# Design review: an antibody Fv against a Treponema HPt domain

The target is a histidine-containing phosphotransfer (HPt) domain-containing protein from Treponema.

Target sequence: MSEIFNKKIALEMVGDDSELLSILVQAFLSVEFSPEKLNELVLSKKNAQAASYVHRVKGAARQLAMEKLAQTGQKLEDVLREKNTGEVQKLQKLIDDFCECYAESLKTIQKEAG

Starting Fv, numbered sequentially along each chain: VH: QVQLQESGPGLVKPSETLSLTCTVSGFTGERKNDHWVRQAPGKGLEWLGVIFSNGDIEYNTPFTSRLTISVDTSKNQFSLKLSSVTAADTAVYYCARPSKPGRIHWGQGTLVTVSS VL: EIVLTQSPDFQSVTPKEKVTITCRASQSVDKALHWYQQKPDQSPKLLIKHATELMSGIPSRFSGSGSGTDFTLTINSLEAEDAATYYCQQLISFPFTFGQGTKLEIK

The two are predicted to dock like this:
Amino acid sequence: MSEIFNKKIALEMVGDDSELLSILVQAFLSVEFSPEKLNELVLSKKNAQAASYVHRVKGAARQLAMEKLAQTGQKLEDVLREKNTGEVQKLQKLIDDFCECYAESLKTIQKEAG
Amino acid sequence: QVQLQESGPGLVKPSETLSLTCTVSGFTGERKNDHWVRQAPGKGLEWLGVIFSNGDIEYNTPFTSRLTISVDTSKNQFSLKLSSVTAADTAVYYCARPSKPGRIHWGQGTLVTVSS
Amino acid sequence: EIVLTQSPDFQSVTPKEKVTITCRASQSVDKALHWYQQKPDQSPKLLIKHATELMSGIPSRFSGSGSGTDFTLTINSLEAEDAATYYCQQLISFPFTFGQGTKLEIK
Repeated sequence: MSEIFNKKIALEMVGDDSELLSILVQAFLSVEFSPEKLNELVLSKKNAQAASYVHRVKGAARQLAMEKLAQTGQKLEDVLREKNTGEVQKLQKLIDDFCECYAESLKTIQKEAG
Repeated sequence: QVQLQESGPGLVKPSETLSLTCTVSGFTGERKNDHWVRQAPGKGLEWLGVIFSNGDIEYNTPFTSRLTISVDTSKNQFSLKLSSVTAADTAVYYCARPSKPGRIHWGQGTLVTVSS
Repeated sequence: EIVLTQSPDFQSVTPKEKVTITCRASQSVDKALHWYQQKPDQSPKLLIKHATELMSGIPSRFSGSGSGTDFTLTINSLEAEDAATYYCQQLISFPFTFGQGTKLEIK
């Protein structure tokens, strides 16, 4: 199972700069990601905007070593940017998986940071 | 004691691939994040990308299709390849590695000129 | 992408004067902002990390302040050796962009 959050690995990725890690954790907690907004963008056929929205979360996840969130975000972004047309029929499932993973990741990092 | 040194050709022809290697010495086996930054003559610093200790890579958006960053852990080296270069890619190229306690080690920089 | 805009682009300054350089981010970077000094033909040198934290070995005349979108680098009594170009860099999100730079010259 892909990692939700591993603090030791996340610290290594910022060069053992614990203060920077703390800043990045707080920034992630402050992100106002909305599953409703993502779904609205997709329903309005604004897939490029939806992809950029997902991309921001994916980038934050990579920097914090949130492997599962980064992977689910990458799969979703690829479909939204038409880089994996063989999975277009699964778009709603990919959205749901990403949103669930985000919620799980948010809960996990709040517990680890708290 | 930690030293980073860029190496590679100083002159590259347009449309060819720019290839640089950063060799790290004086390091004792710690996992690090390694960055490439460039600076065109008379211009500011431009972040190119990073390779993380777990192998993940992030590129600056304009370079996603042309830039490859890689690592050779057995030689304590990391590398940059930039394909399809033009005169706009003429710059001093720096490698950098963050370390404890919050220090950043920079290479000396190497000028790469793209010219016929 | 987060754009960092520095001000001024260039300033000619007299030794012992106070110098203020600003960096404004297009969106919040919290305190994930570094300041660098670069002298001609040298690699960048980290002066301040996390917006306010002076690096070991950097003279106390340098200081940083700010959080969110507005940041300031201050040199309280300029020395001749402080003639250089100064850059801010944000580390909150990819790409880790730099400001365009502020060049200080001695009158």

All structures here are computed, so every effect on binding is a prediction rather than a measurement.

## VL CDR3 at target Ala27 and Gln63

Introduced into the starting Fv, VL Ile92Val and VL Phe96Thr are a predicted setback for binding. In the baseline, VL Ile92 rests against target Ala27 and VL Phe96 against target Gln63. The mutant cannot be placed reliably on the target. Both mutations remove nonpolar surface, which may loosen the fit, but their effects cannot be separated.

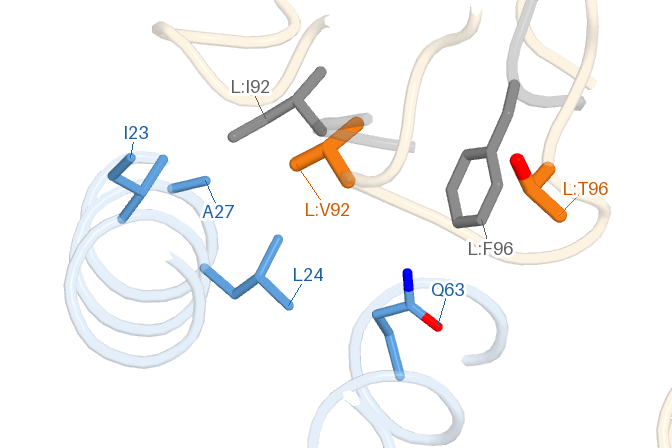
VL Ile92Val and Phe96Thr, with old side chains in gray, new ones in orange, and target Ile23, Leu24, Ala27 and Gln63 in blue. These views use one predicted model apiece and draw its polar contacts as dashes; the discussion ignores those that don't recur across predictions.

As a result of VL Ile92Trp alone, predicted affinity falls. Again no dependable binding mode emerges. A plausible reading is that the space beside target Ala27 accommodates isoleucine but not a broad, rigid indole ring.

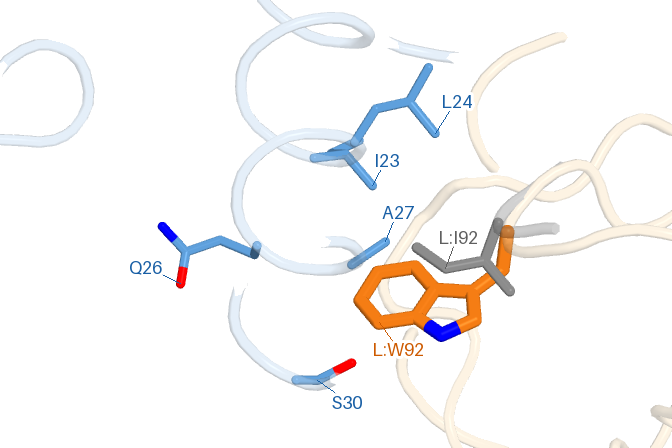
VL Ile92Trp beside target Ile23, Leu24, Gln26, Ala27 and Ser30.

## The loops around target Met13, Asp16 and Ile23

With VH Arg31Asn, VH Lys100Arg and VL Asp30Val applied, binding is expected to stay about the same. VH Asn31 meets target Glu12, where the arginine has no consistent partner. VH Arg100 keeps a positive side chain against target Asp16, and VL Val30 touches target Ile23 as the aspartate does. The starting Fv remains the baseline.

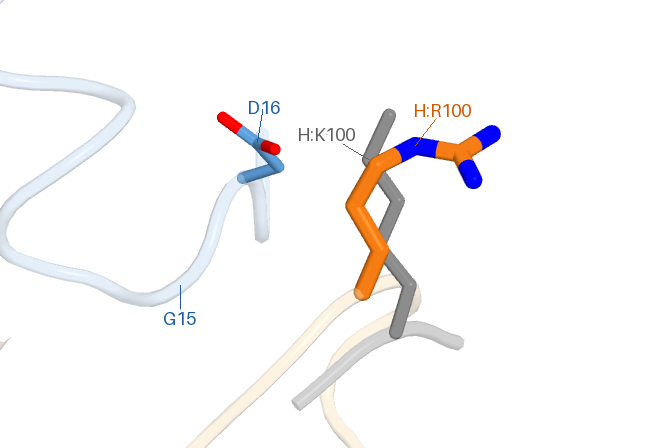
VH Lys100Arg beside target Gly15 and Asp16.

The mutant carrying VH Asn33Met and VL Asp30Tyr is predicted to bind about as strongly as the baseline. VH Met33 trades a hydrogen bond to the backbone of target Met13 for packing against Met13 and Val14. VL Tyr30 keeps target Ile23 and also reaches Ala27. Added packing may offset the lost bond, and neither mutation is kept.

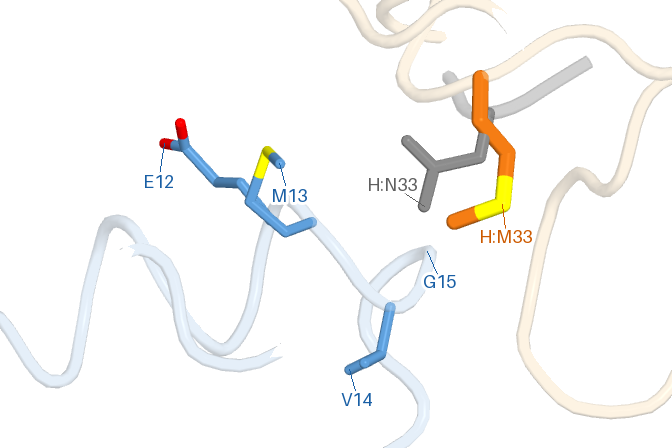
VH Asn33Met beside target Glu12, Met13, Val14 and Gly15.

Introduced together, VH Lys100Asn and VL Ala32Ile are a large setback for predicted binding. In the baseline, VH Lys100 lies against target Asp16, while VL Ala32 grazes target Leu20 and Ile23. The mutant has no trustworthy pose. Losing a positive charge near an aspartate could be responsible, as could crowding the target helix with a branched side chain.

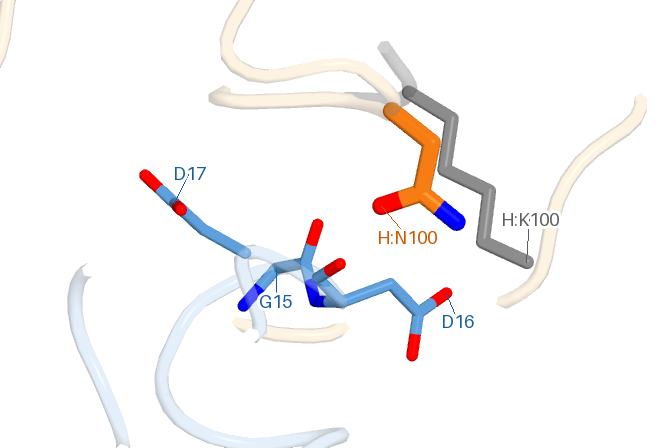
VH Lys100Asn, laid onto the baseline pose, beside target Gly15, Asp16 and Asp17.

As a result of VH Asn33Gln and VL Leu91Ile, predicted affinity is gained. The longer amide of VH Gln33 preserves the hydrogen bond to the backbone of target Met13. VL Leu91 makes a backbone hydrogen bond to target Gln63, whereas VL Ile91 in this model packs against target Leu20. That hydrophobic contact may help, although neither mutation is tested alone. Both enter the baseline.

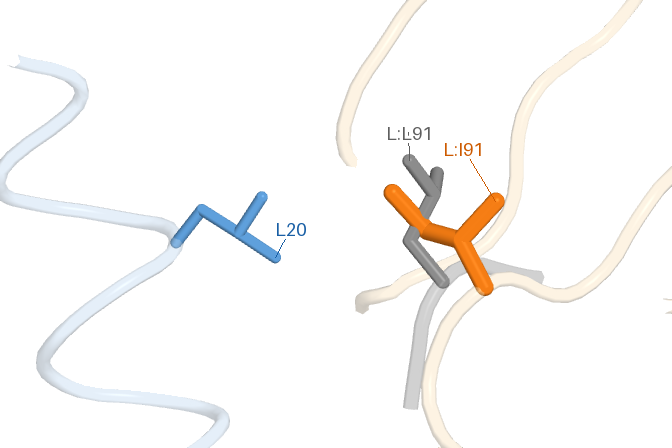
VL Leu91Ile beside target Leu20.

## VH CDR2 at target Arg62, and the flanking loops

With VH Glu58Tyr and VH Pro101Tyr applied, modelled binding is sharply reduced. VH Glu58 forms salt bridges with target Lys58 and Arg62; the tyrosine covers both residues and Gly59 but cannot pair with their charges. VH Pro101 fits against target Gly15, Asp16 and Asp17, while its replacement only brushes Gly15. New packing between VL His50 and target Leu20 apparently cannot make up for these losses.

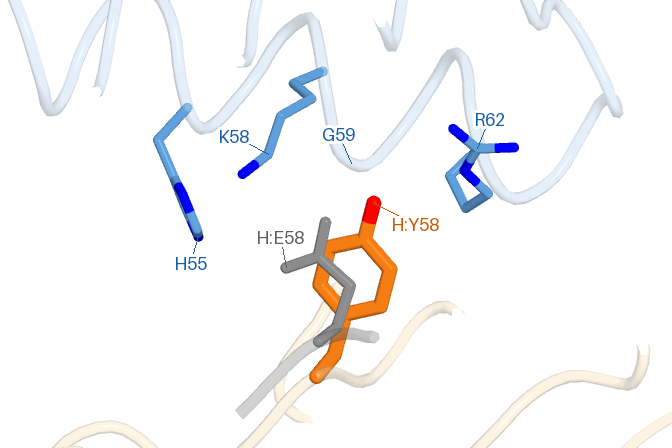
VH Glu58Tyr beside target His55, Lys58, Gly59 and Arg62.

A mutant combining VH Glu58Thr, VH Ser99Phe and VL Ala32Ser is predicted to bind far more weakly than the baseline. Its placement is too uncertain to yield contacts. Threonine removes the charge that engages target Lys58 and Arg62, phenylalanine adds bulk where serine just reaches target Gly15, and VL Ser32 brings a hydroxyl near target Leu20 and Ile23. Any of these could contribute.

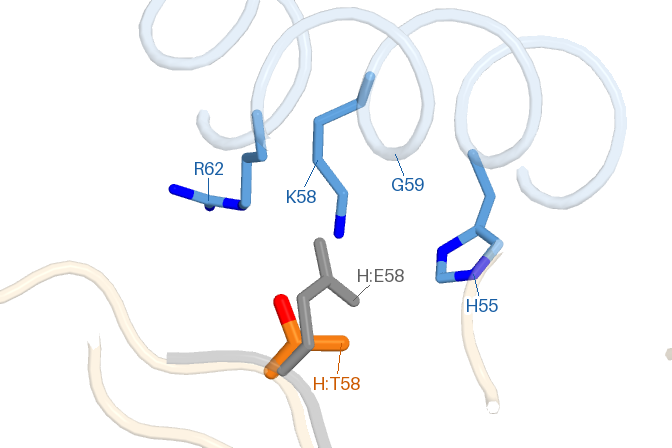
VH Glu58Thr, laid onto the baseline pose, beside target His55, Lys58, Gly59 and Arg62.

Introduced on its own, VL Lys31Thr is a major predicted setback. Both lysine and threonine only skim target Ile23. Elsewhere, VH Glu30 comes near the like charge of target Glu12, and VL His50 gains contact with target Leu20. The local contacts do not explain so large a loss.

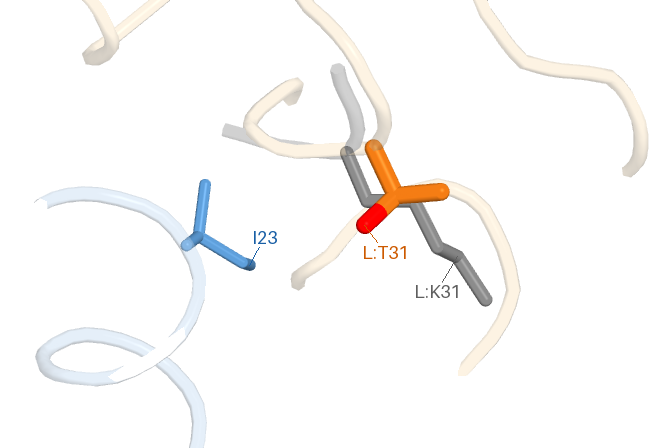
VL Lys31Thr beside target Ile23.

As a result of VH Asn54Asp and VH Ile57Thr, much predicted affinity is lost. VH Asp54 puts a negative charge near target Glu67, which the neutral asparagine touches lightly, and VH Thr57 gives up a marginal contact with target Arg62. VL His50 picks up target Leu20, but VH Glu58 loses its salt bridge to target Lys58 and VL Phe94 leaves target Gly59. Charge repulsion may be unsettling this side of the interface.

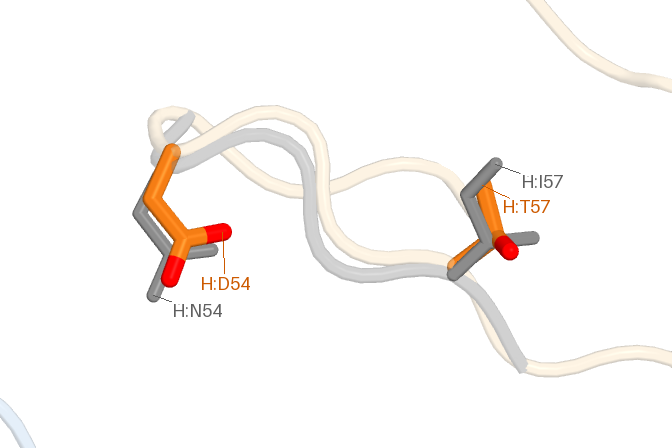
VH Asn54Asp and Ile57Thr, with the baseline laid onto the mutant's pose and no target residue near enough to draw.

## The CDR1 loops and VL position 91

With VL Asp30Leu applied, predicted binding is greatly enhanced. The aspartate contacts only target Ile23, while leucine lies along Ile23, Gln26 and Ala27. Elsewhere, VH Gln33 packs against target Met13, VL His50 meets target Leu20, and VH Gly102 forms a backbone-to-backbone hydrogen bond with target Gly15. This largely nonpolar helix face probably suits leucine better than a carboxylate, which is costly to strip of water. Shape may matter too, since valine and tyrosine here, accompanied by other mutations, bring no net gain. VL Leu30 joins the baseline.

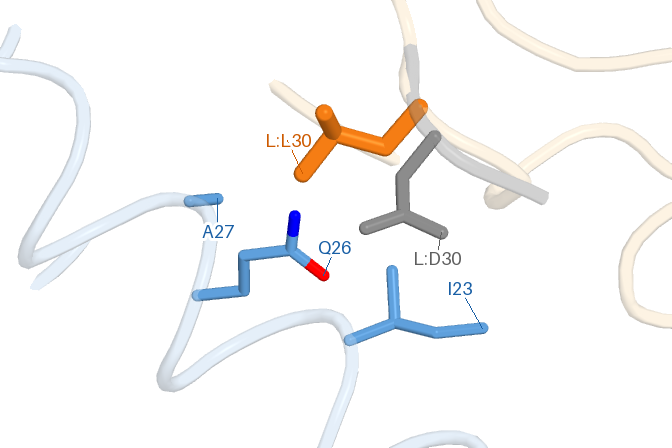
VL Asp30Leu beside target Ile23, Gln26 and Ala27.

The mutant with VH Lys32Ile and VL Lys31Phe is computed to bind much more weakly than this baseline. Both replacements turn glancing contacts into packing, VH Ile32 with target Met13 and VL Phe31 with target Ile23. However, VH Gln33 no longer packs against target Met13, and VH Gly102 loses its bond to target Gly15. The local gains may come at the expense of the wider fit.

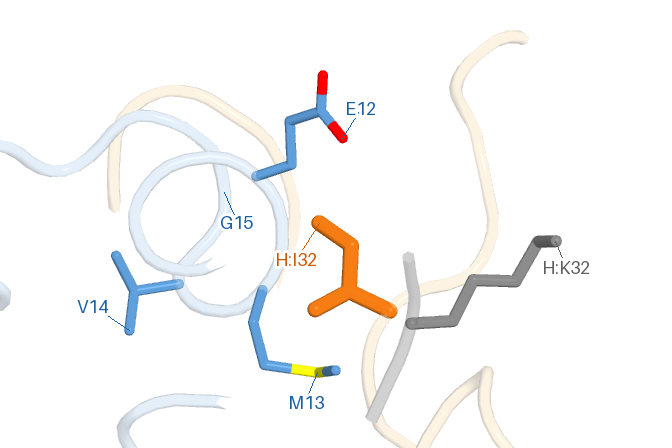
VH Lys32Ile beside target Glu12, Met13, Val14 and Gly15.

Introduced as a set, VH Arg31Tyr, VH Gln33Asn and VL Ile91Leu are a large setback for modelled binding. VH Tyr31 retains the arginine's packing against target Ile9, Glu12 and Met13 and adds a backbone hydrogen bond to Glu12, but forfeits a salt bridge to Glu67. The other two mutations restore starting residues. VH Asn33 bonds to the backbone of target Met13 in place of the glutamine's packing. VL Leu91 loses both the target Leu20 contact and the backbone bond to Gln63, and only grazes Leu24 and Gln63. VH Lys100 also slips off target Gly15.

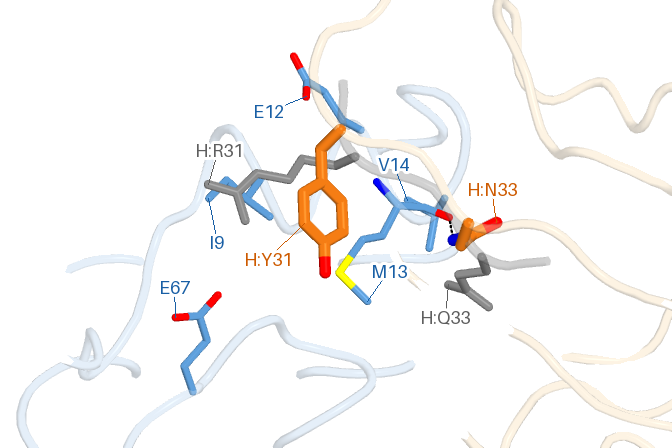
VH Arg31Tyr and Gln33Asn beside target Ile9, Glu12, Met13, Val14 and Glu67.

As a result of VH Arg31Tyr, VH Lys32Phe and VL Ile91Phe, predicted affinity rises. VH Tyr31 makes the same exchange as in the previous mutant, and VH Phe32, like the lysine, hardly reaches target Met13. VL Phe91 keeps target Leu20 and the backbone bond to Gln63 while extending to Leu24, suggesting that the ring fills this hydrophobic patch more fully. Packing is lost between VH Gln33 and target Met13, and between VL Leu30 and target Ile23.

All three mutations enter the baseline and share the credit. Because VH Tyr31 appears in both mutants, the previous loss more likely stems from the reversions at VH 33 and VL 91.

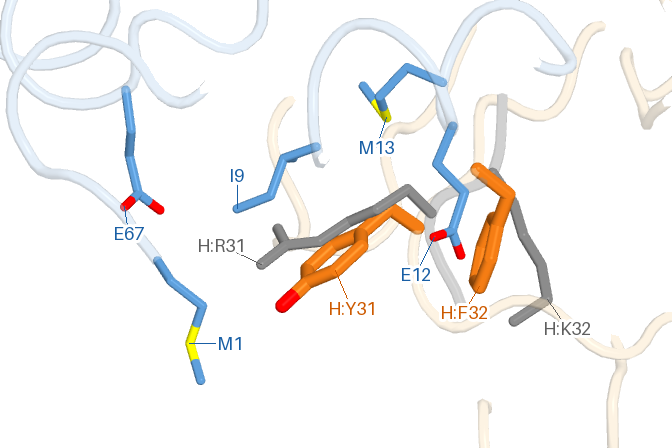
VH Arg31Tyr and Lys32Phe beside target Met1, Ile9, Glu12, Met13 and Glu67.

With VH Tyr31Ser, VH Asp56Glu and VH Glu58Gly applied, binding is expected to weaken. VH Ser31 keeps the contacts with target Glu12 but falls short of Ile9 and Met13. VH Glu56 preserves the aspartate's salt bridge to target Arg62, whereas VH Gly58 abandons the bridges to target Lys58 and Arg62. The two shortened side chains are the likelier causes.

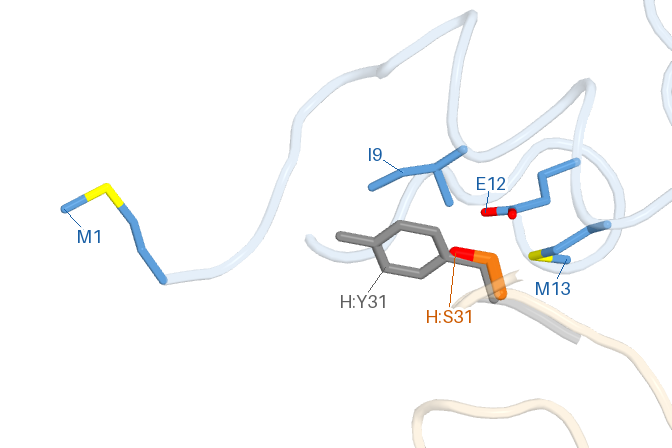
VH Tyr31Ser beside target Met1, Ile9, Glu12 and Met13.

A mutant carrying VH Phe32Ile, VH Pro101Asn and VL Phe91Tyr is predicted to bind more weakly than the baseline. VH Ile32 sits more closely against target Met13, and VH 101 remains in faint contact with target Gly15. VL Tyr91 holds target Leu20 and Gln63 but loses Leu24, perhaps because its hydroxyl fits poorly among leucines. VH Glu30 and VH Tyr31 also lose their backbone bonds to target Glu12, and the latter leaves target Ile9, so the cost may lie in either chain.

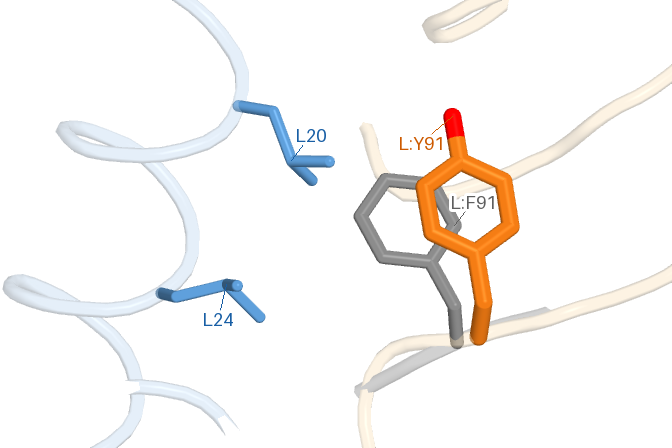
VL Phe91Tyr beside target Leu20 and Leu24.

## The target's acidic stretch from Glu12 to Glu19

Introduced into the baseline, VH Tyr31Met, VH Lys100His and VL Leu30Met are roughly neutral for predicted binding. VH Met31 retains target Ile9 and Glu12 but not Met13. VH His100 gives up target Gly15 and adds a hydrogen bond to Asp16. VL Met30 covers target Gln26 and Ala27 as leucine does, while VL Ile92 loses its backbone bond to target Gln63. The replacements seem to do similar jobs, and none is kept.

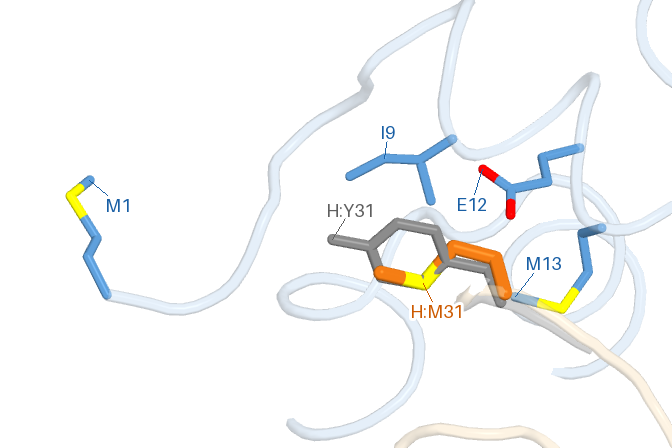
VH Tyr31Met beside target Met1, Ile9, Glu12 and Met13.

As a result of VH Ile57Tyr and VL His50Arg, predicted affinity is essentially neither gained nor lost. VH 57 stays at the fringe of target Arg62. VL Arg50 replaces a hydrogen bond to target Asp17 with salt bridges to Asp17 and Glu19, and still lies against Leu20 and Ile23. VH Asp56 gains a hydrogen bond to target Gln71, while VL Lys31 loses its packing against target Ile23. The new charge pairs may only repay the cost of displacing water. The baseline stands.

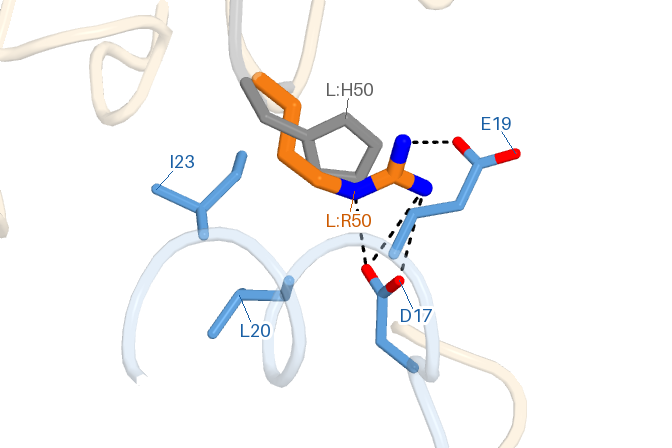
VL His50Arg beside target Asp17, Glu19, Leu20 and Ile23.

## The whole interface

The best design carries VH Arg31Tyr, VH Lys32Phe, VH Asn33Gln, VL Asp30Leu and VL Leu91Phe. It is predicted to bind far better than the starting Fv, and its interface is modelled with confidence.

Best design: VH: QVQLQESGPGLVKPSETLSLTCTVSGFTGEYFQDHWVRQAPGKGLEWLGVIFSNGDIEYNTPFTSRLTISVDTSKNQFSLKLSSVTAADTAVYYCARPSKPGRIHWGQGTLVTVSS VL: EIVLTQSPDFQSVTPKEKVTITCRASQSVLKALHWYQQKPDQSPKLLIKHATELMSGIPSRFSGSGSGTDFTLTINSLEAEDAATYYCQQFISFPFTFGQGTKLEIK

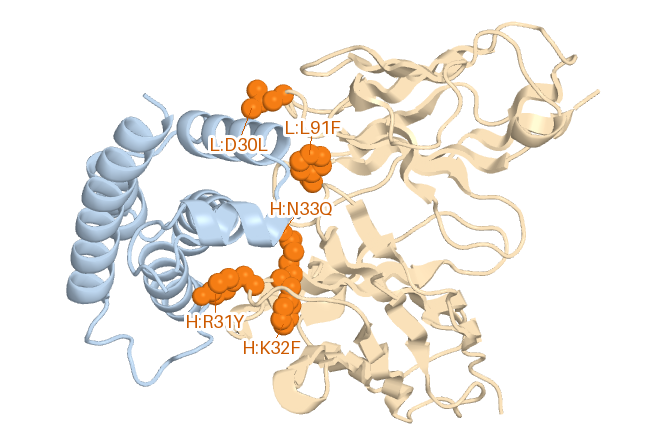
The complete complex, with the target in pale blue, the Fv in pale orange, and side chains that differ from the start as orange spheres.

The predictions favor nonpolar cover for the target helix from Leu20 to Ala27. Leucine at VL 30 has the clearest support, and phenylalanine at VL 91 is favored as part of a combination. They also favor keeping VL Ile92 beside target Ala27, with VL Phe94 and Phe96 against target Gln63.

Around target Ile9 to Gly15, the favored arrangement is a large side chain at VH 31, glutamine at VH 33, and a backbone hydrogen bond from VH Gly102. The charged patches call for complementary partners: VH Asp56 and Glu58 at target Arg62 and Lys58, a basic or histidine side chain at VH 100 for target Asp16, and VL Lys49 with histidine or arginine at VL 50 for target Asp17.

The predictions argue against tryptophan at VL 92 and against replacing VL Lys31, despite its modest contacts. Combined mutants also caution against removing the acid at VH 58, adding one at VH 54, or replacing VH Pro101 or VL Ala32. Extra hydrophobic contact is not enough in itself, and appears to help most where the surrounding backbone hydrogen bonds and the salt bridges to target Lys58 and Arg62 survive.